# Fitting a minibinder to a mixed hydrophobic and charged site on an ABC transporter

The site on this ABC transporter from Micrococcales poses a problem of mixed chemistry. Exposed methionines and aromatic rings offer hydrophobic surface to bury, but they lie among acidic residues, arginines and loops with polar backbone groups. A binder has to cover the greasy patches while compensating any polar groups it takes out of water.

Target sequence: MIDLDGVTYCYPGNDTAVVADLHLQIPAGSVTAMVGPSGCGKSTLLYLAGLMLTPHTGRISLHGQRVDTLRDAERSRLRAQSIGFVFQDAMLDPRRSVLGNVIEGALFAGIPPPQATRYAHELLEHVGMAPKAGSTVRDLSGGQAQRVALCRALVKDPTVLLADEPTGNLDATSGSQVVERLLERAHLHEAAVLVVTHDEELARRCDRILRWEGRGVRAHAAA

Starting minibinder, 64 residues: MRRRRGGLSKKEARKELRRLEKQYKEFLKGNPDPDSSFFSNPKFLPFFFFFIFEISLLKNYLEN

Folding the sequences together gives this model.
Amino acid sequence: MIDLDGVTYCYPGNDTAVVADLHLQIPAGSVTAMVGPSGCGKSTLLYLAGLMLTPHTGRISLHGQRVDTLRDAERSRLRAQSIGFVFQDAMLDPRRSVLGNVIEGALFAGIPPPQATRYAHELLEHVGMAPKAGSTVRDLSGGQAQRVALCRALVKDPTVLLADEPTGNLDATSGSQVVERLLERAHLHEAAVLVVTHDEELARRCDRILRWEGRGVRAHAAA
Amino acid sequence: MRRRRGGLSKKEARKELRRLEKQYKEFLKGNPDPDSSFFSNPKFLPFFFFFIFEISLLKNYLEN
């Protein structure tokens, strides 16, 4: 579970909080979609939950452990071991193969190379990318690249998965495949999954929908 | 020490960290001085946080 309790954050040089007195719980075992108007507030929520930002006030807890007061080394260990992040652009390393990009996620989590390789192959098979495991990433379509980036985030079996517009550059078929993998990770592995998106159709396929309104959130009934 | 197939040696990881830190510094130089407009720009924030996230993973790997 991701738990934000009275969280406020302002970027440097800005007098207006992008997140103000936010109370929010993202349960494990479900995919929560955050929808709402364009702006940096929704993404800032992801950066706060990903321990890349420290709130000015309030507290953040992951699975009942308070994490906003941890030192940098401890936060980096949590990111490496427990937090998967899918950015809007896949941001794959062109110097590594498809398989090499996925393995990296497991290695940084401390997973031994034989296991890292096995998990990476299993994930690539599951997203239909096994035939390209040895290939360079330069030849991938946007949808293929994003599926590889998703595998990289998943290979360590994170307990928290954060996704920023993970289908924003994808066609409907590729986007559906990404959503299905997010749902599977939450449902079968008990991950807490938060997706920020402007795509209402994608959001309706998630377990929960929250609507970002200004600097806060309005809960929306599941369909 | 010899690198296991499919893994990353500490020497390779340190070289990679230096490369990413150089790219991060170059990314910062290519943008306006950090101010409220920088942190409000949706085109820059994802890359800024991508570098922060990746650099932290490598630093953790090298320390453990």

All structures and binding outcomes here come from prediction, and none has been measured.

In the starting design, binder helix 3 supplies most of the interface. Its F49, F50, I52 and F53 cover a patch that includes target M52, F87 and M91, while its L57, L58 and Y61 gather around target F108. Helix 1 faces target D93 and R95, and helix 2 and the following loop lie near target Y11. Each mutant is built on the running best and compared with it.

## Mutant 1: E16V/S56W

Combining E16V in helix 1 with S56W in helix 3 causes a large predicted loss. Binder E16 originally forms a salt bridge with target R95, though it sits near the like-charged target D93, and binder S56 hydrogen-bonds to target R79. The mutant cannot be placed reliably on the target. Valine gives up the charge and tryptophan may crowd the site, but their effects cannot be separated.

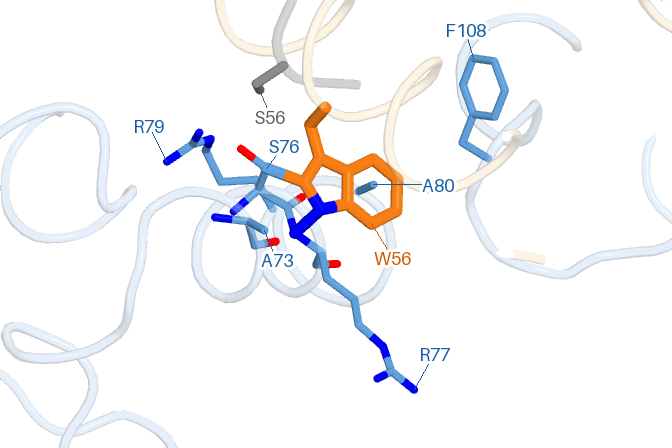
S56W is shown near target S76, R79 and A80, with the old side chain gray, the new one orange and target residues blue. These views use one predicted model apiece and draw its polar contacts as dashes; the text follows the consensus of the predictions, so the two can differ.

## Mutant 2: D35S

With D35S in helix 2, predicted binding is reduced. The original aspartate only grazes target P12, and the mutant has no dependable bound arrangement to inspect. So slight a contact does not explain the loss.

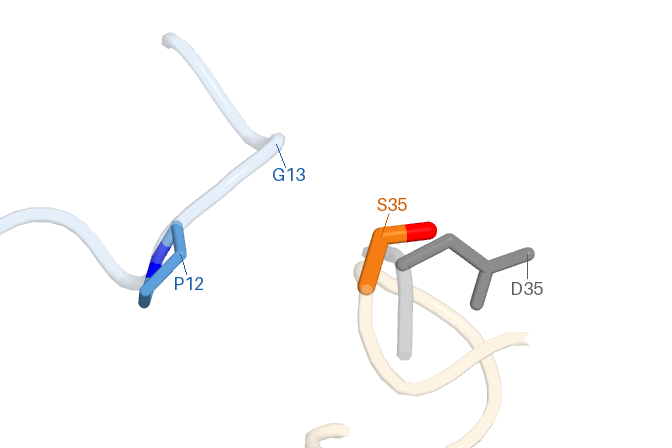
D35S is shown beside target P12 and G13.

## Mutant 3: L58N

L58N in helix 3 decreases predicted affinity. Leucine rests against target F108, whereas the asparagine mutant's position on the target is uncertain. A polar amide is probably a poor replacement for hydrocarbon beside this ring, since it sheds water without gaining a good hydrogen-bond partner. The starting design remains the running best.

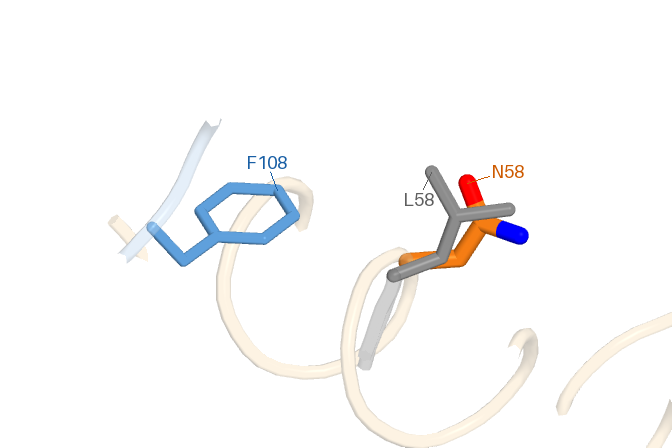
L58N is shown with target F108.

## Mutant 4: F47T

F47T in helix 3 brings a large predicted gain and becomes the running best. Phenylalanine lies against target M91, while the smaller threonine only brushes it. The contacts alone do not account for the gain. One possibility is that the bulky ring hinders the seating of the helix: a hydrophobic contact can look useful yet cost more than it returns.

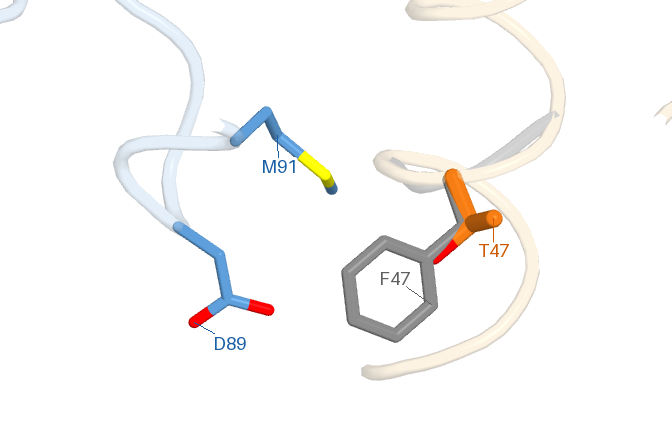
F47T is shown next to target D89 and M91.

## Mutant 5: P46S

Adding P46S in helix 3 improves predicted binding. Proline sits against target Q88, whereas serine hydrogen-bonds to that residue's backbone, and binder T47 now settles against target M91. The hydroxyl offers a polar interaction that proline cannot make, and removing the ring may also let the helix adjust. The running best now carries P46S/F47T.

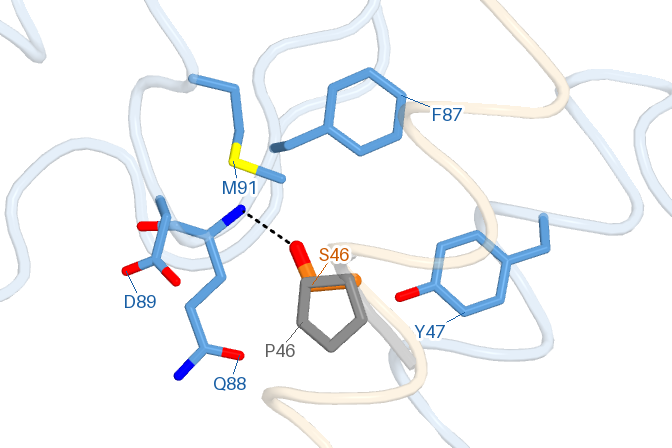
P46S is shown among target F87, Q88, D89 and M91.

## Mutant 6: N41D/N60Y

The pair N41D/N60Y leaves predicted binding essentially unchanged. Binder position 41, in a loop, has no lasting contact in either form. In helix 3, Y60 keeps the asparagine's contacts with target S76, R77 and A80 and adds a hydrogen bond to target Q81, while binder T47 loses its packing against target M91. These changes may offset each other or simply matter little. Neither substitution is kept.

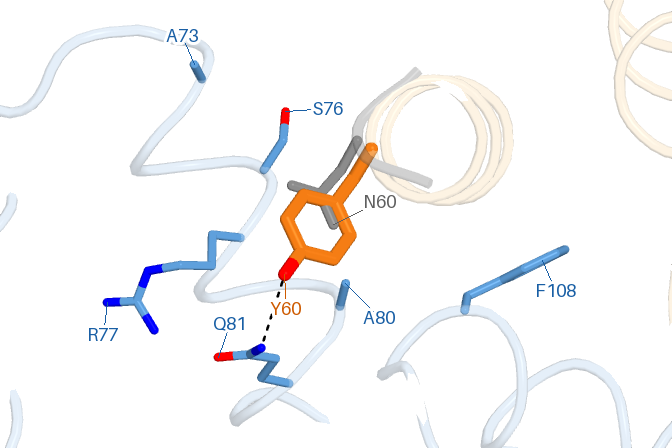
N60Y is shown with target S76, R77, A80 and Q81.

## Mutant 7: R4F/R5E

With R4F/R5E in the binder's N-terminal loop, predicted affinity stays about level. The original arginines offer little beyond a glancing contact between binder R5 and target P113. The new phenylalanine lies across target R96, G100, I103, E104 and L107, and the glutamate meets target L99 and I103, while binder T47 loosens from target M91. Ordering a flexible tail may cost as much as the added burial returns, and the pair is set aside.

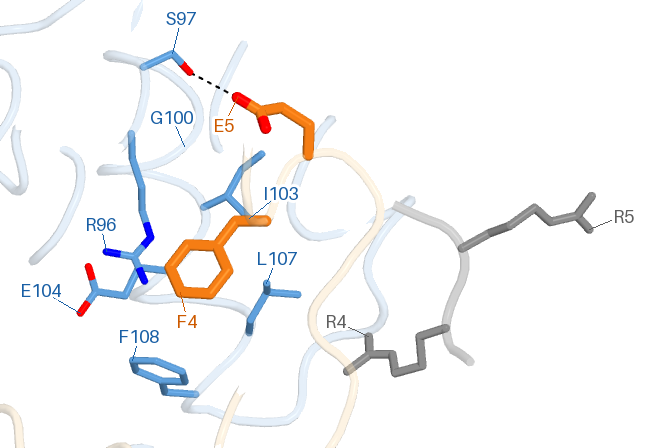
R4F/R5E is shown near target R96, I103, E104 and L107, with the old binder laid onto the new pose.

## Mutant 8: F50H

F50H in helix 3 yields no clear predicted gain or loss. Histidine preserves the phenylalanine's contacts with target F87 and M91, reaches target A90 and hydrogen-bonds to the backbone of target D89.

Elsewhere, binder P42 meets target G39, binder F51 meets target M91, and binder E54 forms a salt bridge with target R152. In exchange, binder T47, I52 and F53 lose their packing with target M91, M52 and I83, respectively. The interface seems to trade one set of contacts for another, and the running best keeps F50.

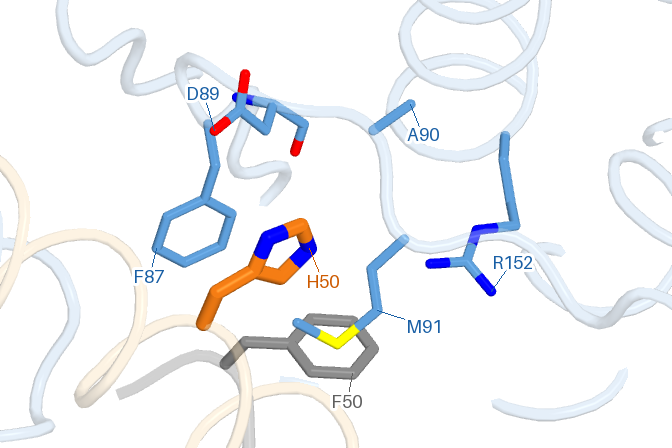
F50H is shown among target F87, D89, A90, M91 and R152.

## Mutant 9: F39Q

After F39Q, in the loop preceding helix 3, predicted binding is about the same. Phenylalanine covers target Y11 and P12. Glutamine instead lies along target Y11, N14 and V18 and hydrogen-bonds to that asparagine, while binder D35 and F38 pick up target P12 and Y11, respectively. These contacts apparently compensate for the ring without surpassing it, so the running best stays as it is.

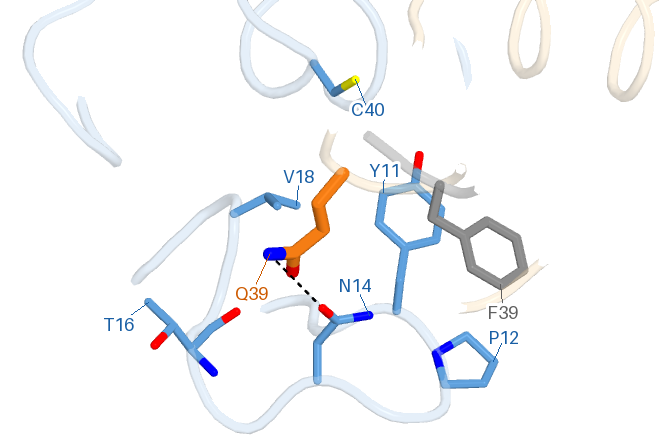
F39Q is shown beside target Y11, P12, N14 and V18.

## Mutant 10: R19L/K43N

R19L in helix 1, together with K43N in helix 3, sharply reduces predicted binding. Beforehand, binder R19 lies against target R95 despite their shared charge, and binder K43 forms a salt bridge with target D89. No trustworthy complex emerges for the mutant. Losing the salt bridge is a plausible cause, but neither substitution is tested alone, so R19L may be responsible in part or in full.

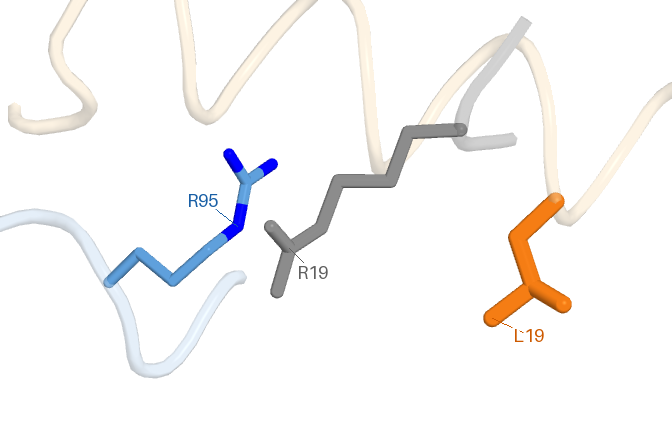
R19L is shown near target R95, with the mutant laid onto the earlier design's pose.

## Mutant 11: E16K/F39Q

With E16K/F39Q, predicted affinity increases, and both substitutions join the running best. In helix 1, E16 pairs with target R95 at the price of sitting near target D93. Lysine instead forms salt bridges with target D93 and E104. In the binder's loop, Q39 exchanges the ring's contacts with target Y11 and P12 for packing along target Y11, N14 and V18, plus hydrogen bonds to the backbone of target Y11 and T16.

Binder D35 also gains a backbone hydrogen bond to target N14, and binder F38 meets target Y11. Binder E54 is no longer close to the like-charged target E104, although binder F53 and L57 lose contact with target I83 and R79, respectively.

Because F39Q alone is neutral on the same background, adding E16K makes the difference, probably by matching a positive charge to neighbouring acids. Whether the lysine needs the glutamine is untested.

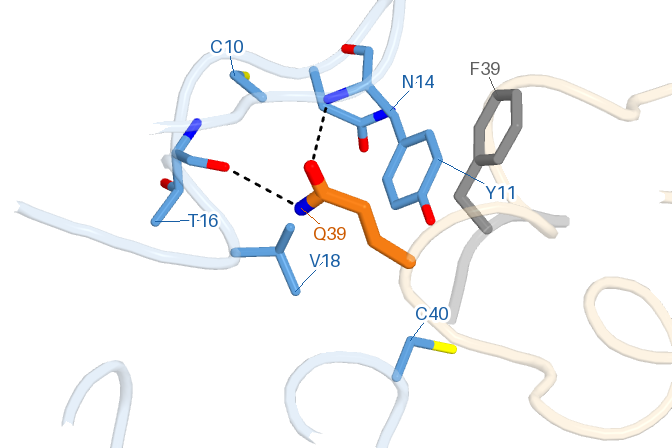
F39Q is shown with target Y11, N14, T16 and V18, with the old binder laid onto the new pose.

## Mutant 12: F50H

On the updated running best, F50H leaves predicted affinity effectively unchanged. Either ring contacts target F87 and M91. Binder F51 gains contact with target M91 and binder E54 pairs with target R152, but the bridge between binder K43 and target D89 disappears. That bridge therefore seems replaceable when other contacts form. F50H is not adopted.

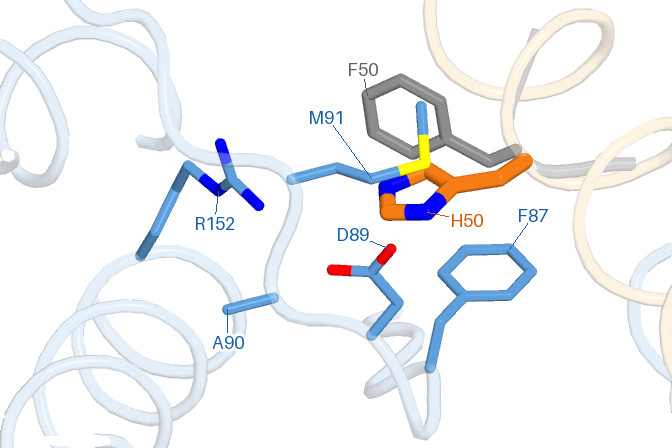
F50H is shown with target F87, D89, M91 and R152.

## Mutant 13: N60Y

N60Y by itself makes no appreciable difference to predicted binding. Here the helix 3 asparagine contacts only target S76, while tyrosine also reaches target R77 and A80 and hydrogen-bonds to target Q81. Binder L57 regains target R79, but binder E54 again approaches target E104. That repulsion could cancel a modest benefit, and the running best keeps N60.

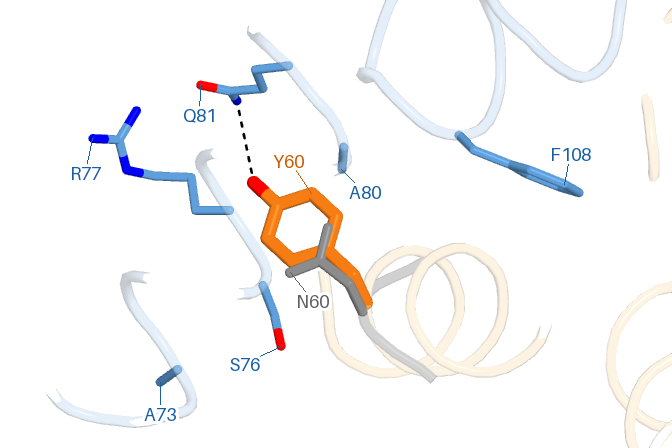
N60Y is shown alongside target S76, R77, A80 and Q81.

## Mutant 14: D35S

When D35S is made on this background, predicted binding holds steady. Serine, like aspartate, sits against target G13 and makes a backbone hydrogen bond to target N14, while binder E54 moves near target E104. The same substitution causes a predicted loss in the starting design, so the intervening changes may have made the interface more tolerant. Serine is not carried forward.

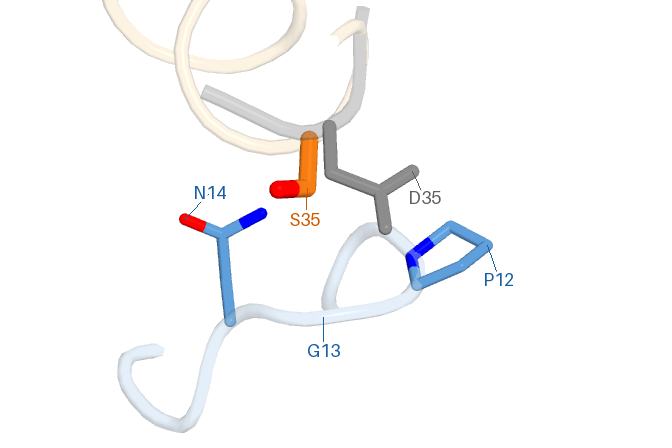
D35S is shown by target P12, G13 and N14.

## Mutant 15: F50H/N60Y

Combining F50H/N60Y in helix 3 leaves predicted affinity much as it is. Histidine retains the contacts with target F87 and M91, and tyrosine extends from target S76 to R77 and A80, this time without the hydrogen bond to target Q81. Binder F51 and L57 gain target M91 and R79, respectively. These individually neutral substitutions show no sign of cooperating, and neither is kept.

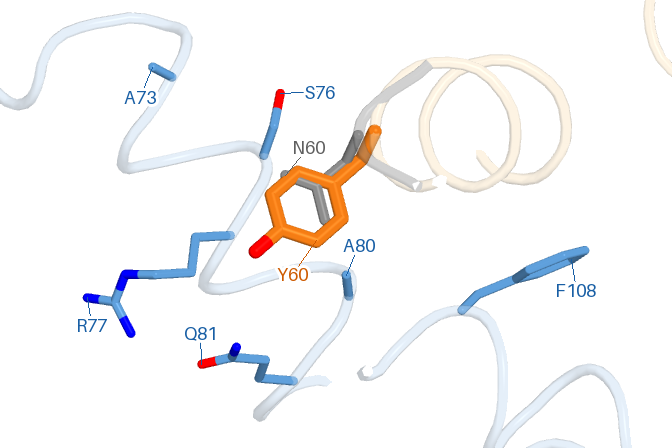
N60Y is shown near target S76, R77 and A80.

## Mutant 16: F51Y

For F51Y in helix 3, predicted binding is unchanged. Neither ring engages the target consistently, so the added hydroxyl presumably has nothing there to bond with or disturb. The running best keeps F51.

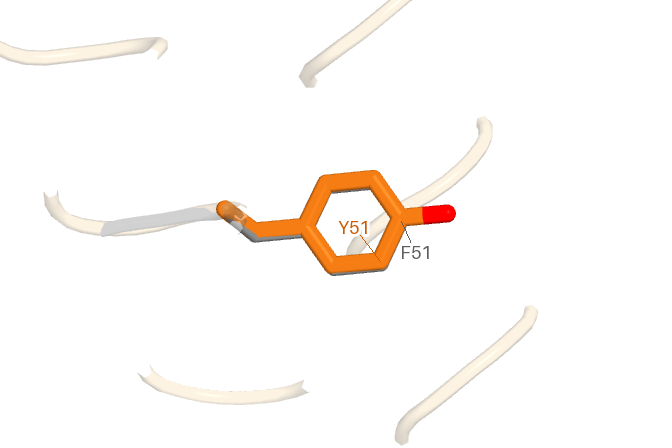
F51Y is shown with no target residue close enough to draw.

## Mutant 17: D35A

D35A in helix 2 has no evident effect on predicted affinity and is not adopted. Alanine preserves both the contact with target G13 and the backbone hydrogen bond to target N14. Together with D35S, this suggests that the carboxylate is dispensable on this background, as expected for a bond made through the main chain.

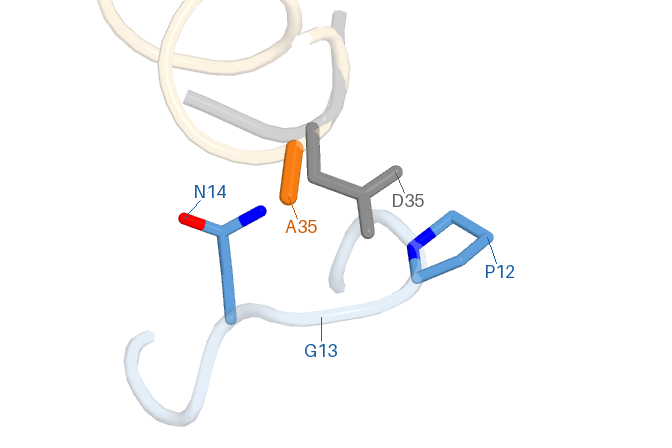
D35A is shown next to target P12, G13 and N14.

## The overall best: E16K/F39Q/P46S/F47T

Final sequence: MRRRRGGLSKKEARKKLRRLEKQYKEFLKGNPDPDSSFQSNPKFLSTFFFFIFEISLLKNYLEN

Mutant 11 is the overall best, with a large predicted gain over the starting design and a confidently modelled interface.

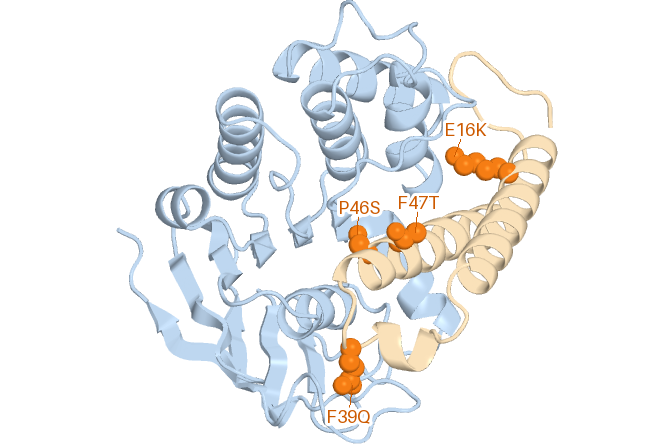
The whole final complex is shown with the target pale blue, the binder pale orange and the side chains of E16K/F39Q/P46S/F47T as orange spheres.

## What this target wants from a binder

The predictions favor a hydrophobic face on helix 3. Binder L45, F49, F50, I52 and F53 cover the surface around target Y47, M52, F87 and M91, while binder L57, L58 and Y61, joined by L8 from the N-terminal loop, surround target F108. Most of these positions are untested, so their roles are inferred from contacts. Binder position 50 accepts histidine as well as phenylalanine. Near target Q88 and M91, small hydroxyl-bearing residues are favored: serine at binder position 46 and, especially, threonine at 47.

Around this core, the predictions favor lysine at binder position 16, facing target D93 and E104, at least when accompanied by glutamine at 39. Binder R19, K43 and S56 are prudent to retain, although each is replaced only within a pair that brings a large predicted loss.

The choices to avoid are phenylalanine at binder position 47, proline at 46 and a polar amide at 58. Extra contacts from the N-terminal tail or position 60 bring no predicted gain, and the tolerance at position 35 should not be assumed on another background.